Student: The target is lysozyme, with this sequence: MTTATNLPANVKAKIDETIVAEGGDKYTNDPTDRGGPTKYGITQATYNAFGFIGDVKNCTYDQAVQIYALRYWSQPGFDKVGDIHAGLAFEMFDWGVTSGPSRPSQALQRSLNVLNQQAKDYPDISADGRIGPMTLHALQSFVSRRGVEGLRYLVEMVQALRRVFYMEISERDQSQEKYANGWQSRIK

The starting minibinder is: MLTPEEEREALRYLRKLRRKEPLSPEEAAELARLFAKFFGIPPSLVTITDETRGDYEQLRRRLEAR

Co-folded model of the target and the binder:
């Protein structure tokens, strides 16, 4: 059985922070929540998809850490992004927890494409929301050529797309405006 | 730069993936090598999986455009 003991300390700390931000061990079963019963920010459907049997209200903290590490860190390739720059990977992780990992991945891909000097520095990427060798090569090349200053702008561009994403949720559904301040406050 | 022979071989493997036919380990390794050579990407970054299908579909489109 995979456990949390194989995680780098900084990744474990980020998962711990995120679980707190998702309400800790609070179990919710709000009928207006389309995701259904939830504990640690994990839905019943997600709990079962990771092979756990029974009601998500019985999800243990170790199970939650395992699901976060697999679903939101390693499966989307954010561990590989983190090997290049942890801050970017943590931004993508945090967005991915609330919105699914394809959206921060696509935002990174779009940002890298705009910054490649008409493909002189690295090839254009298909912005498909899946971190693969084209994306990782582009990121390594970008950091090599633009350094710390360029990386700061890259993170800020991903964050800008995240802010617009949250704005668009409320623009399409005004009942979501009550969450807008909270969503924006997560972006550091 | 791929030779014409390398391009034909890469396209053969890519057609197998599109048809959901498995590649042998030797075939997957060769496709990864050709992919890395074509894009100038370190081979250590290349994976041929369903999760990276956008990247190898990009290779297919580039080869077919030639």

All structures and binding outcomes here are computed predictions, not measurements.

The first mutant changes binder Ile41 to Val and Pro42 to Tyr. In this loop, Ile41 rests against target Met134 and His137, while Pro42 grazes His137. Is that bad news for binding?

Tutor: Yes, predicted binding suffers, so the starting design remains the incumbent, our best so far. The mutant cannot be placed reliably on the target. Valine may be too short to replace isoleucine, but either substitution could be responsible.

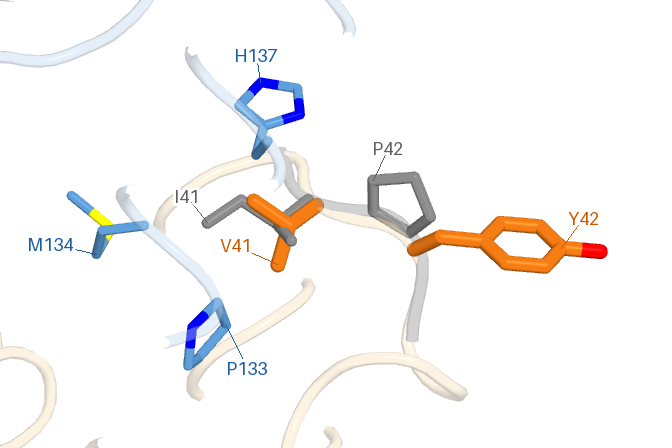
Ile41 to Val and Pro42 to Tyr are overlaid on the earlier pose, with old side chains gray, new ones orange, and target Pro133, Met134 and His137 blue. The close-ups each come from a single predicted structure, whose polar contacts are dashed; the text goes by what most predictions agree on, which may be fewer bonds.

Student: Next come Phe39 to Arg, Ile41 to Val and Gln58 to Val. Phe39, in helix 2, contacts target Pro123 and Met134; Gln58, in helix 3, hydrogen-bonds to the target backbone at Asp124 and Ser126. How does affinity compare with the incumbent's?

Tutor: It is predicted to fall short, with no dependable binding arrangement. Putting charge against nonpolar residues and removing hydrogen-bonding groups are both plausible costs.

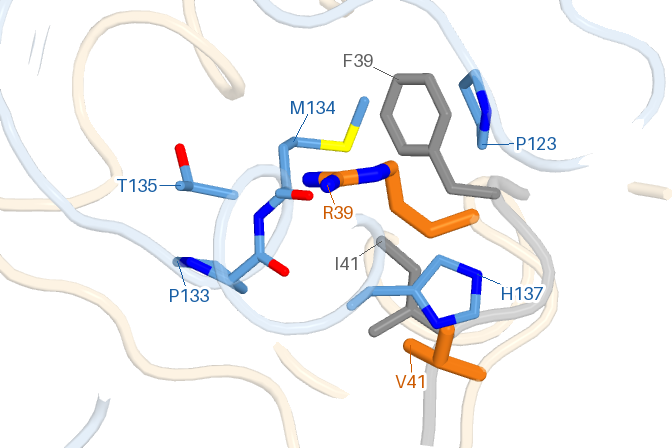
Phe39 to Arg and Ile41 to Val are overlaid on the earlier pose near target Pro123, Met134 and His137.

Student: In the binder's loop, Gly40 skims target His137, and Leu45 lies against Leu136, His137 and Gln140. With Gly40 to Gln and Leu45 to Lys, does it hold on any differently?

Tutor: Yes, it is expected to lose hold, and its placement becomes uncertain. The loop may miss glycine's flexibility, leucine's nonpolar surface, or both.

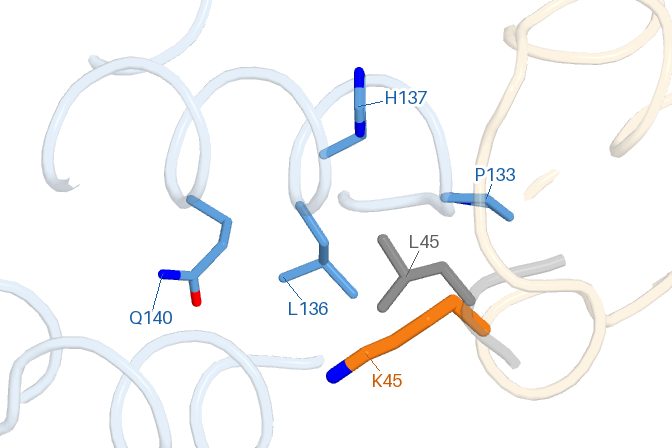
Leu45 to Lys appears with target Pro133, Leu136, His137 and Gln140.

Student: Binder Gly54, in helix 3, just reaches target Ser126 and Asp128. Does Gly54 to Asn lose affinity?

Tutor: Yes, predicted affinity is lost, and the starting design stays. Asparagine could offer hydrogen bonds, but without a trustworthy complex the loss is unexplained.

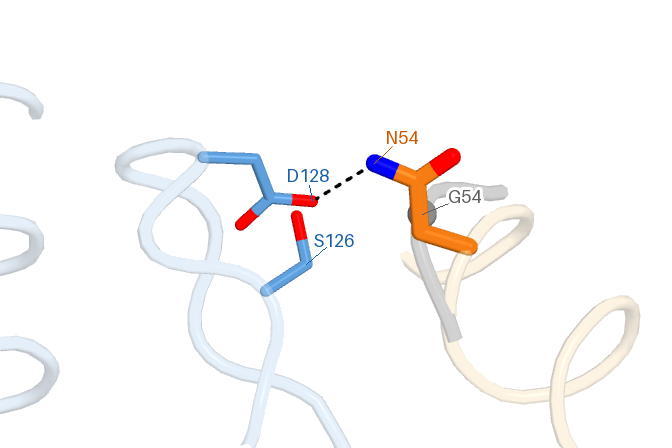
Gly54 to Asn is shown beside target Ser126 and Asp128.

Student: Binder Arg60, also in helix 3, makes no lasting target contact. Up, down or flat: binding after Arg60 to Tyr?

Tutor: About flat in the prediction, so it is not kept. Tyrosine does not engage the target either, which probably explains it.

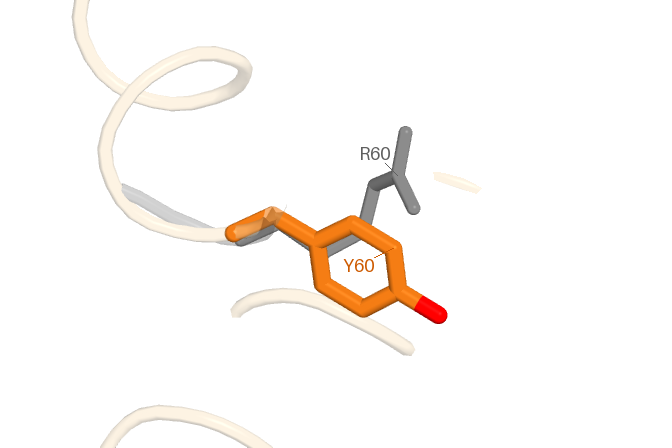
Arg60 to Tyr is shown with no target residue near enough to draw.

Student: Now Phe39 to Leu accompanies Gly54 to Asn, altering the contact with target Pro123 and Met134 and the faint one with Ser126 and Asp128. Bad news for binding?

Tutor: No, good news: predicted binding rises, and this becomes the incumbent. Leu39 meets target Pro133, Met134 and His137, while Asn54 hydrogen-bonds to Ser126 and Asp128. The binder's loop contacts shift too: Leu45 trades target His137 and Gln140 for Lys80, and Val46 gains Pro133. Since Asn54 alone fared worse, its value seems to depend on context; leucine may let the binder settle differently.

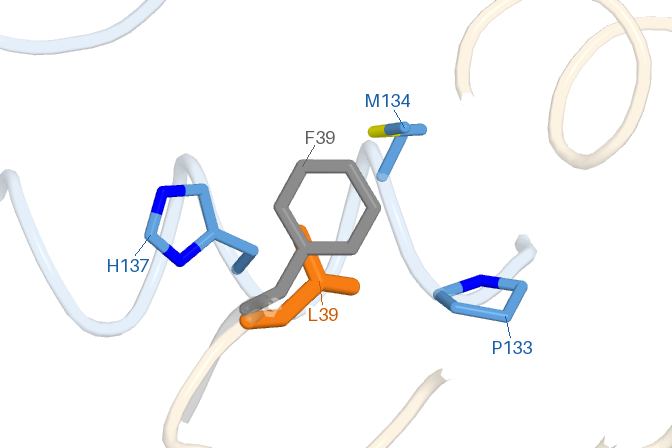
Phe39 to Leu appears near target Pro133, Met134 and His137, with the old binder overlaid on the new pose.

Student: Next are Ile41 to Met, Thr49 to Ser and Leu59 to Phe. Ile41 now touches target Pro133 and His137, loop residue Thr49 has no stable partner, and Leu59 in helix 3 brushes Met134. Does the hold change?

Tutor: Yes, the modelled hold improves, and all three carry forward. Met41 adds target Leu136, while the other two positions gain no contacts. Methionine's longer nonpolar chain may help, though its effect is not isolated.

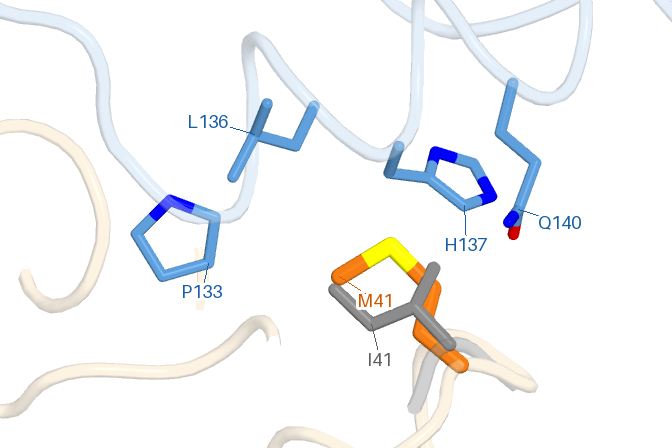
Ile41 to Met is drawn among target Pro133, Leu136, His137 and Gln140.

Student: Binder Glu51, in the loop, scarcely reaches target Arg130, and Tyr56 in helix 3 has no regular contact. Do Glu51 to Asp and Tyr56 to Asn lose affinity?

Tutor: No, they gain predicted affinity, and both are kept. Asp51 forms a salt bridge with Arg130, while Asn56 remains unengaged. The shorter acid may position its charge better, apparently outweighing any repulsion from binder Arg53, now also near Arg130. Asn56 could still contribute indirectly.

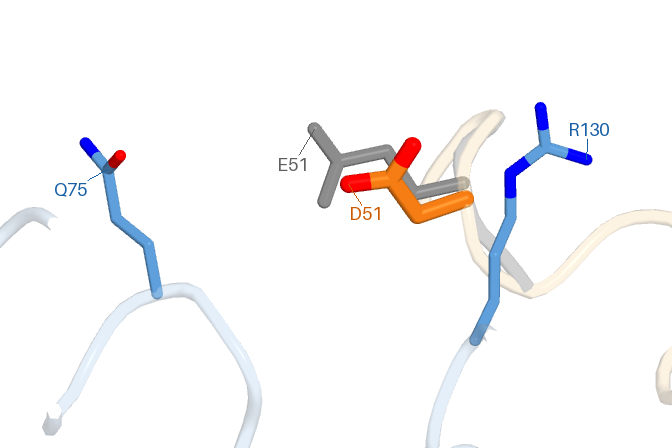
Glu51 to Asp is shown with target Gln75 and Arg130.

Student: Binder Leu39 sits against target Pro133, Met134 and His137. Up, down or flat after reverting Leu39 to Phe?

Tutor: Roughly flat, as computed, and leucine stays. Phenylalanine retains Met134 and His137, although both it and binder Met41 lack the Pro133 contact. Either hydrophobic side chain seems adequate in this background.

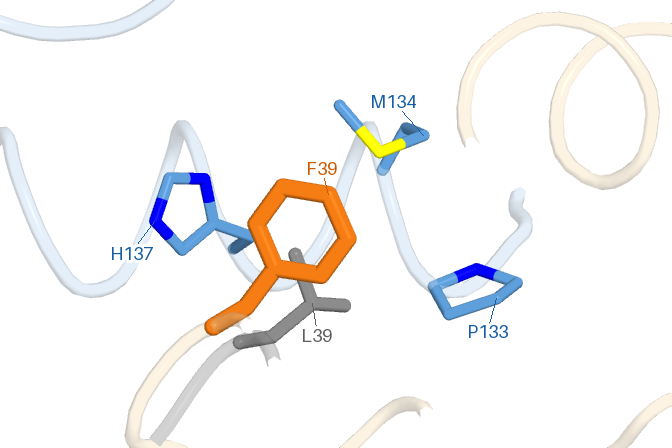
Leu39 to Phe appears beside target Pro133, Met134 and His137.

Student: Binder Thr47, in the loop, lightly contacts target Lys80 and Pro133. Is Thr47 to Glu bad news?

Tutor: No, the prediction is neutral, and the incumbent stands. Glu47 makes a salt bridge with Lys80, but the cost of drawing both charges away from water may cancel the benefit.

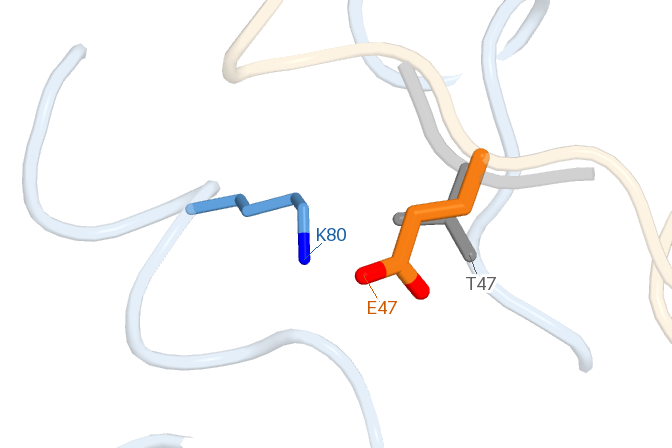
Thr47 to Glu is drawn with target Lys80.

Student: Consider Met41 to Leu, Leu45 to Pro and Asn54 to Leu. Met41 contacts target Pro133, Leu136 and His137; Leu45 meets Lys80; Asn54 touches Ser126 and hydrogen-bonds to Asp128. How does this mutant compare?

Tutor: Its predicted affinity falls far short of the incumbent's, and no reliable complex emerges. Leucine at 54 cannot make side-chain hydrogen bonds, and proline may distort the loop, but the blame cannot be assigned.

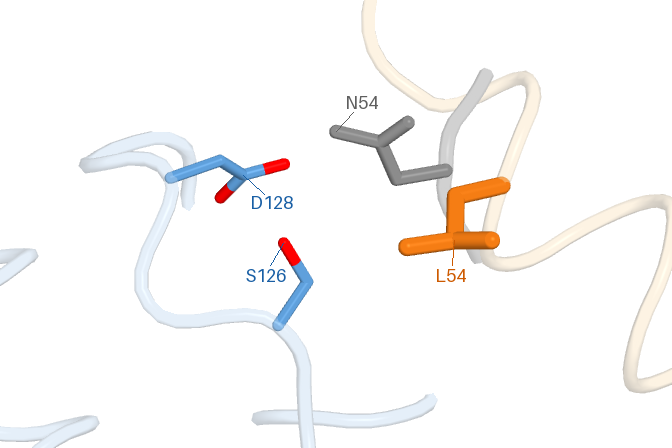
Asn54 to Leu appears with target Ser126 and Asp128.

Student: Binder Arg62, in helix 3, grazes target Pro123 and Met134. Does Arg62 to Leu change the hold?

Tutor: Yes, it is predicted to hold better, and Leu62 joins the incumbent. It only brushes Met134, so the contacts offer little explanation. An uncharged side chain may suit this nonpolar edge better.

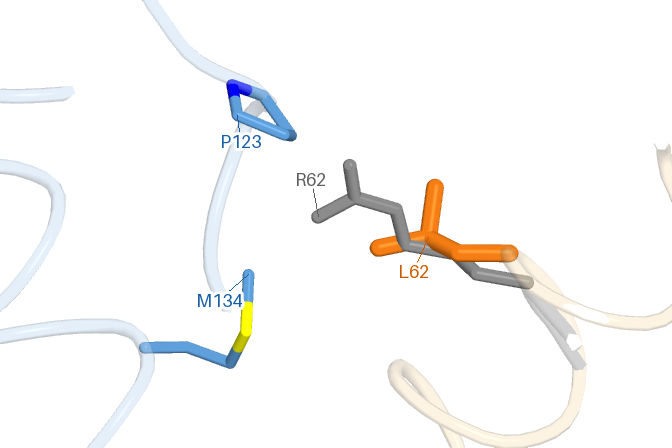
Arg62 to Leu is shown near target Pro123 and Met134.

Student: Binder Phe35, in helix 2, leans on target Pro133 and Met134, while loop residue Ser44 skims Lys80. Do Phe35 to Tyr and Ser44 to Trp cost affinity?

Tutor: Yes, the predicted loss is large, and neither is kept. Tyr35 loses target Met134, binder Met41 loses Pro133, and Trp44 makes only glancing contact with Lys80 and Asp83. The added hydroxyl may disturb the nonpolar patch, though tryptophan's bulk could also matter.

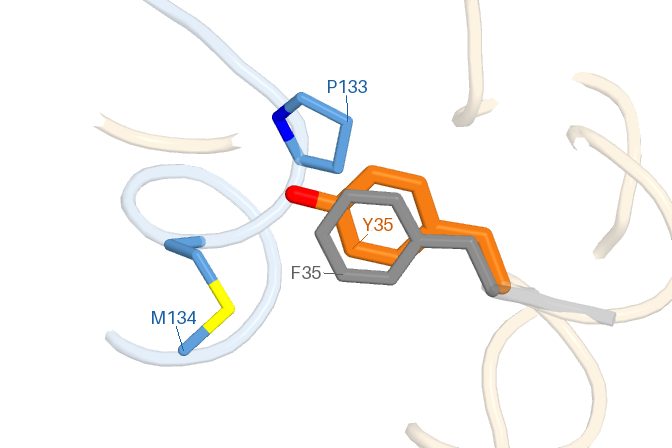
Phe35 to Tyr is drawn beside target Pro133 and Met134.

Student: In the binder's loop, Met41 covers target Pro133, Leu136 and His137, and Thr52 touches Pro133. Up, down or flat after Met41 to Leu and Thr52 to Asn?

Tutor: Up, by prediction, and both carry forward. Leu41 keeps those partners and adds target Gln140. Asn52 keeps Pro133 and hydrogen-bonds to the backbone of target Ile131. Either could help, and the result suggests Leu41 was not the main problem when paired with Pro45 and Leu54.

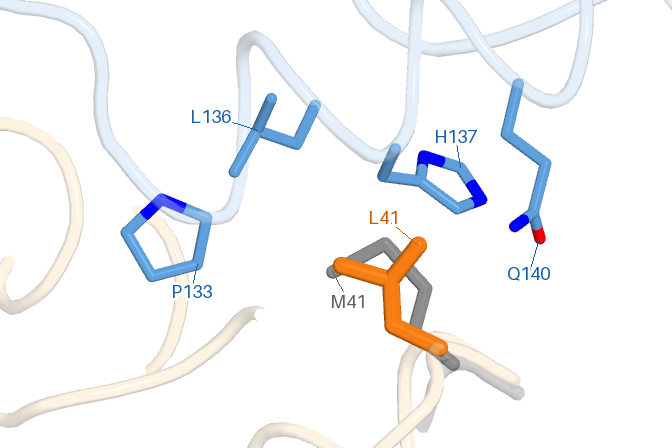
Met41 to Leu appears among target Pro133, Leu136, His137 and Gln140.

Student: Binder Leu39 still meets target Pro133, Met134 and His137, and Pro42 just reaches Gln140. How does Leu39 to Phe with Pro42 to Asp compare with the incumbent?

Tutor: It falls short in predicted affinity. Phe39 lacks the Pro133 contact, and Asp42 finds no lasting partner. Binder Leu41 loses target Leu136 and Gln140, and Asn52 loses its backbone bond. New hydrogen bonds from binder Gly40 to target Gln140 and binder Thr47 to target Lys80 apparently do not compensate. Phe39 was neutral earlier, so losing proline's rigidity, or a poorer fit beside Leu41, may be responsible.

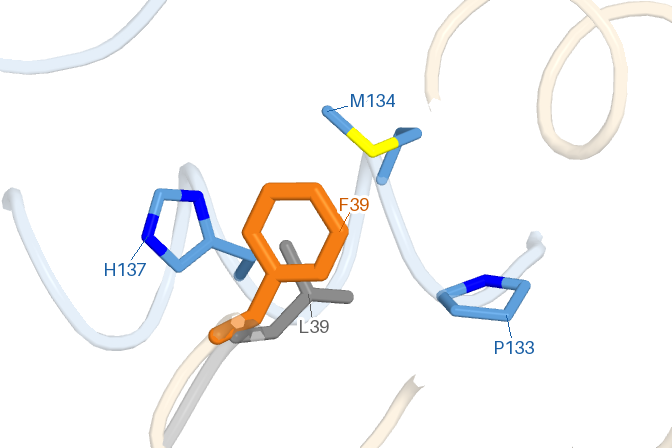
Leu39 to Phe is shown with target Pro133, Met134 and His137.

Student: Binder Leu45 now rests on target Lys80 and Ile84, while Asn52 bonds to Ile131 and touches Pro133. With Leu45 to Gly and Asn52 to Glu, is the hold different?

Tutor: Yes, the predicted hold is far weaker. Both new residues make only faint contacts, the Ile131 bond disappears, and binder Leu41 loses target His137 and Gln140. Removing a nonpolar anchor and a hydrogen-bond donor together probably loosens the loop.

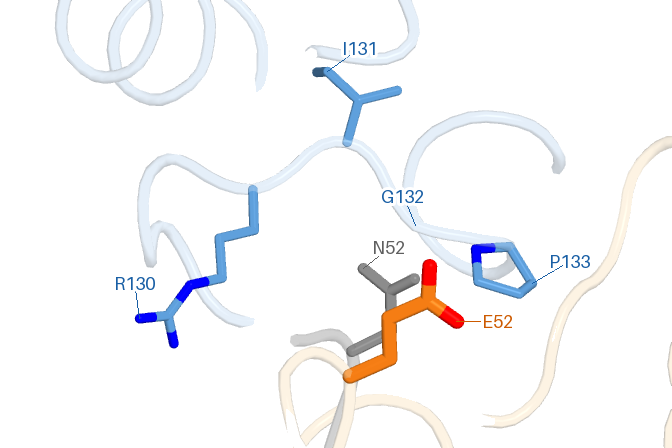
Asn52 to Glu is drawn with target Arg130, Ile131, Gly132 and Pro133.

Student: Which design comes out best overall?

Tutor: The incumbent carrying Leu39, Leu41, Ser49, Asp51, Asn52, Asn54, Asn56, Phe59 and Leu62. It is predicted to bind far better than the start, with a confidently modelled interface.

Its sequence is: MLTPEEEREALRYLRKLRRKEPLSPEEAAELARLFAKFLGLPPSLVTISDDNRNDNEQFRRLLEAR

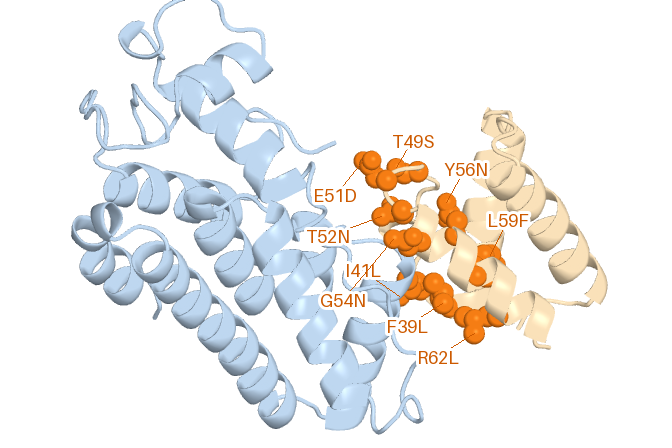
The final complex shows the target in pale blue and the binder in pale orange, with side chains changed from the start as orange spheres.

Student: What does this target want from a binder?

Tutor: The predictions favor hydrophobic side chains around target Pro133, Met134, Leu136 and His137, supplied by binder Phe35, Leu39, Leu41 and Val46, with Leu45 against target Lys80 and Ile84.

Beside that patch, they favor well-placed polar groups. Binder Asp51 pairs with target Arg130, and Asn54 hydrogen-bonds to target Ser126 and Asp128, given a suitable background. Binder Asn52, Asp55 and Gln58 bond to the target backbone at Ile131, Met134 and Asp124, respectively. An extra salt bridge to target Lys80 brings no clear predicted gain.

They disfavor mutants that put charge or a hydroxyl into the nonpolar contacts, replace Leu45 with glycine or proline, or remove the amides at binder positions 52, 54 and 58. Those substitutions came in groups, so the warnings apply most firmly to the combinations.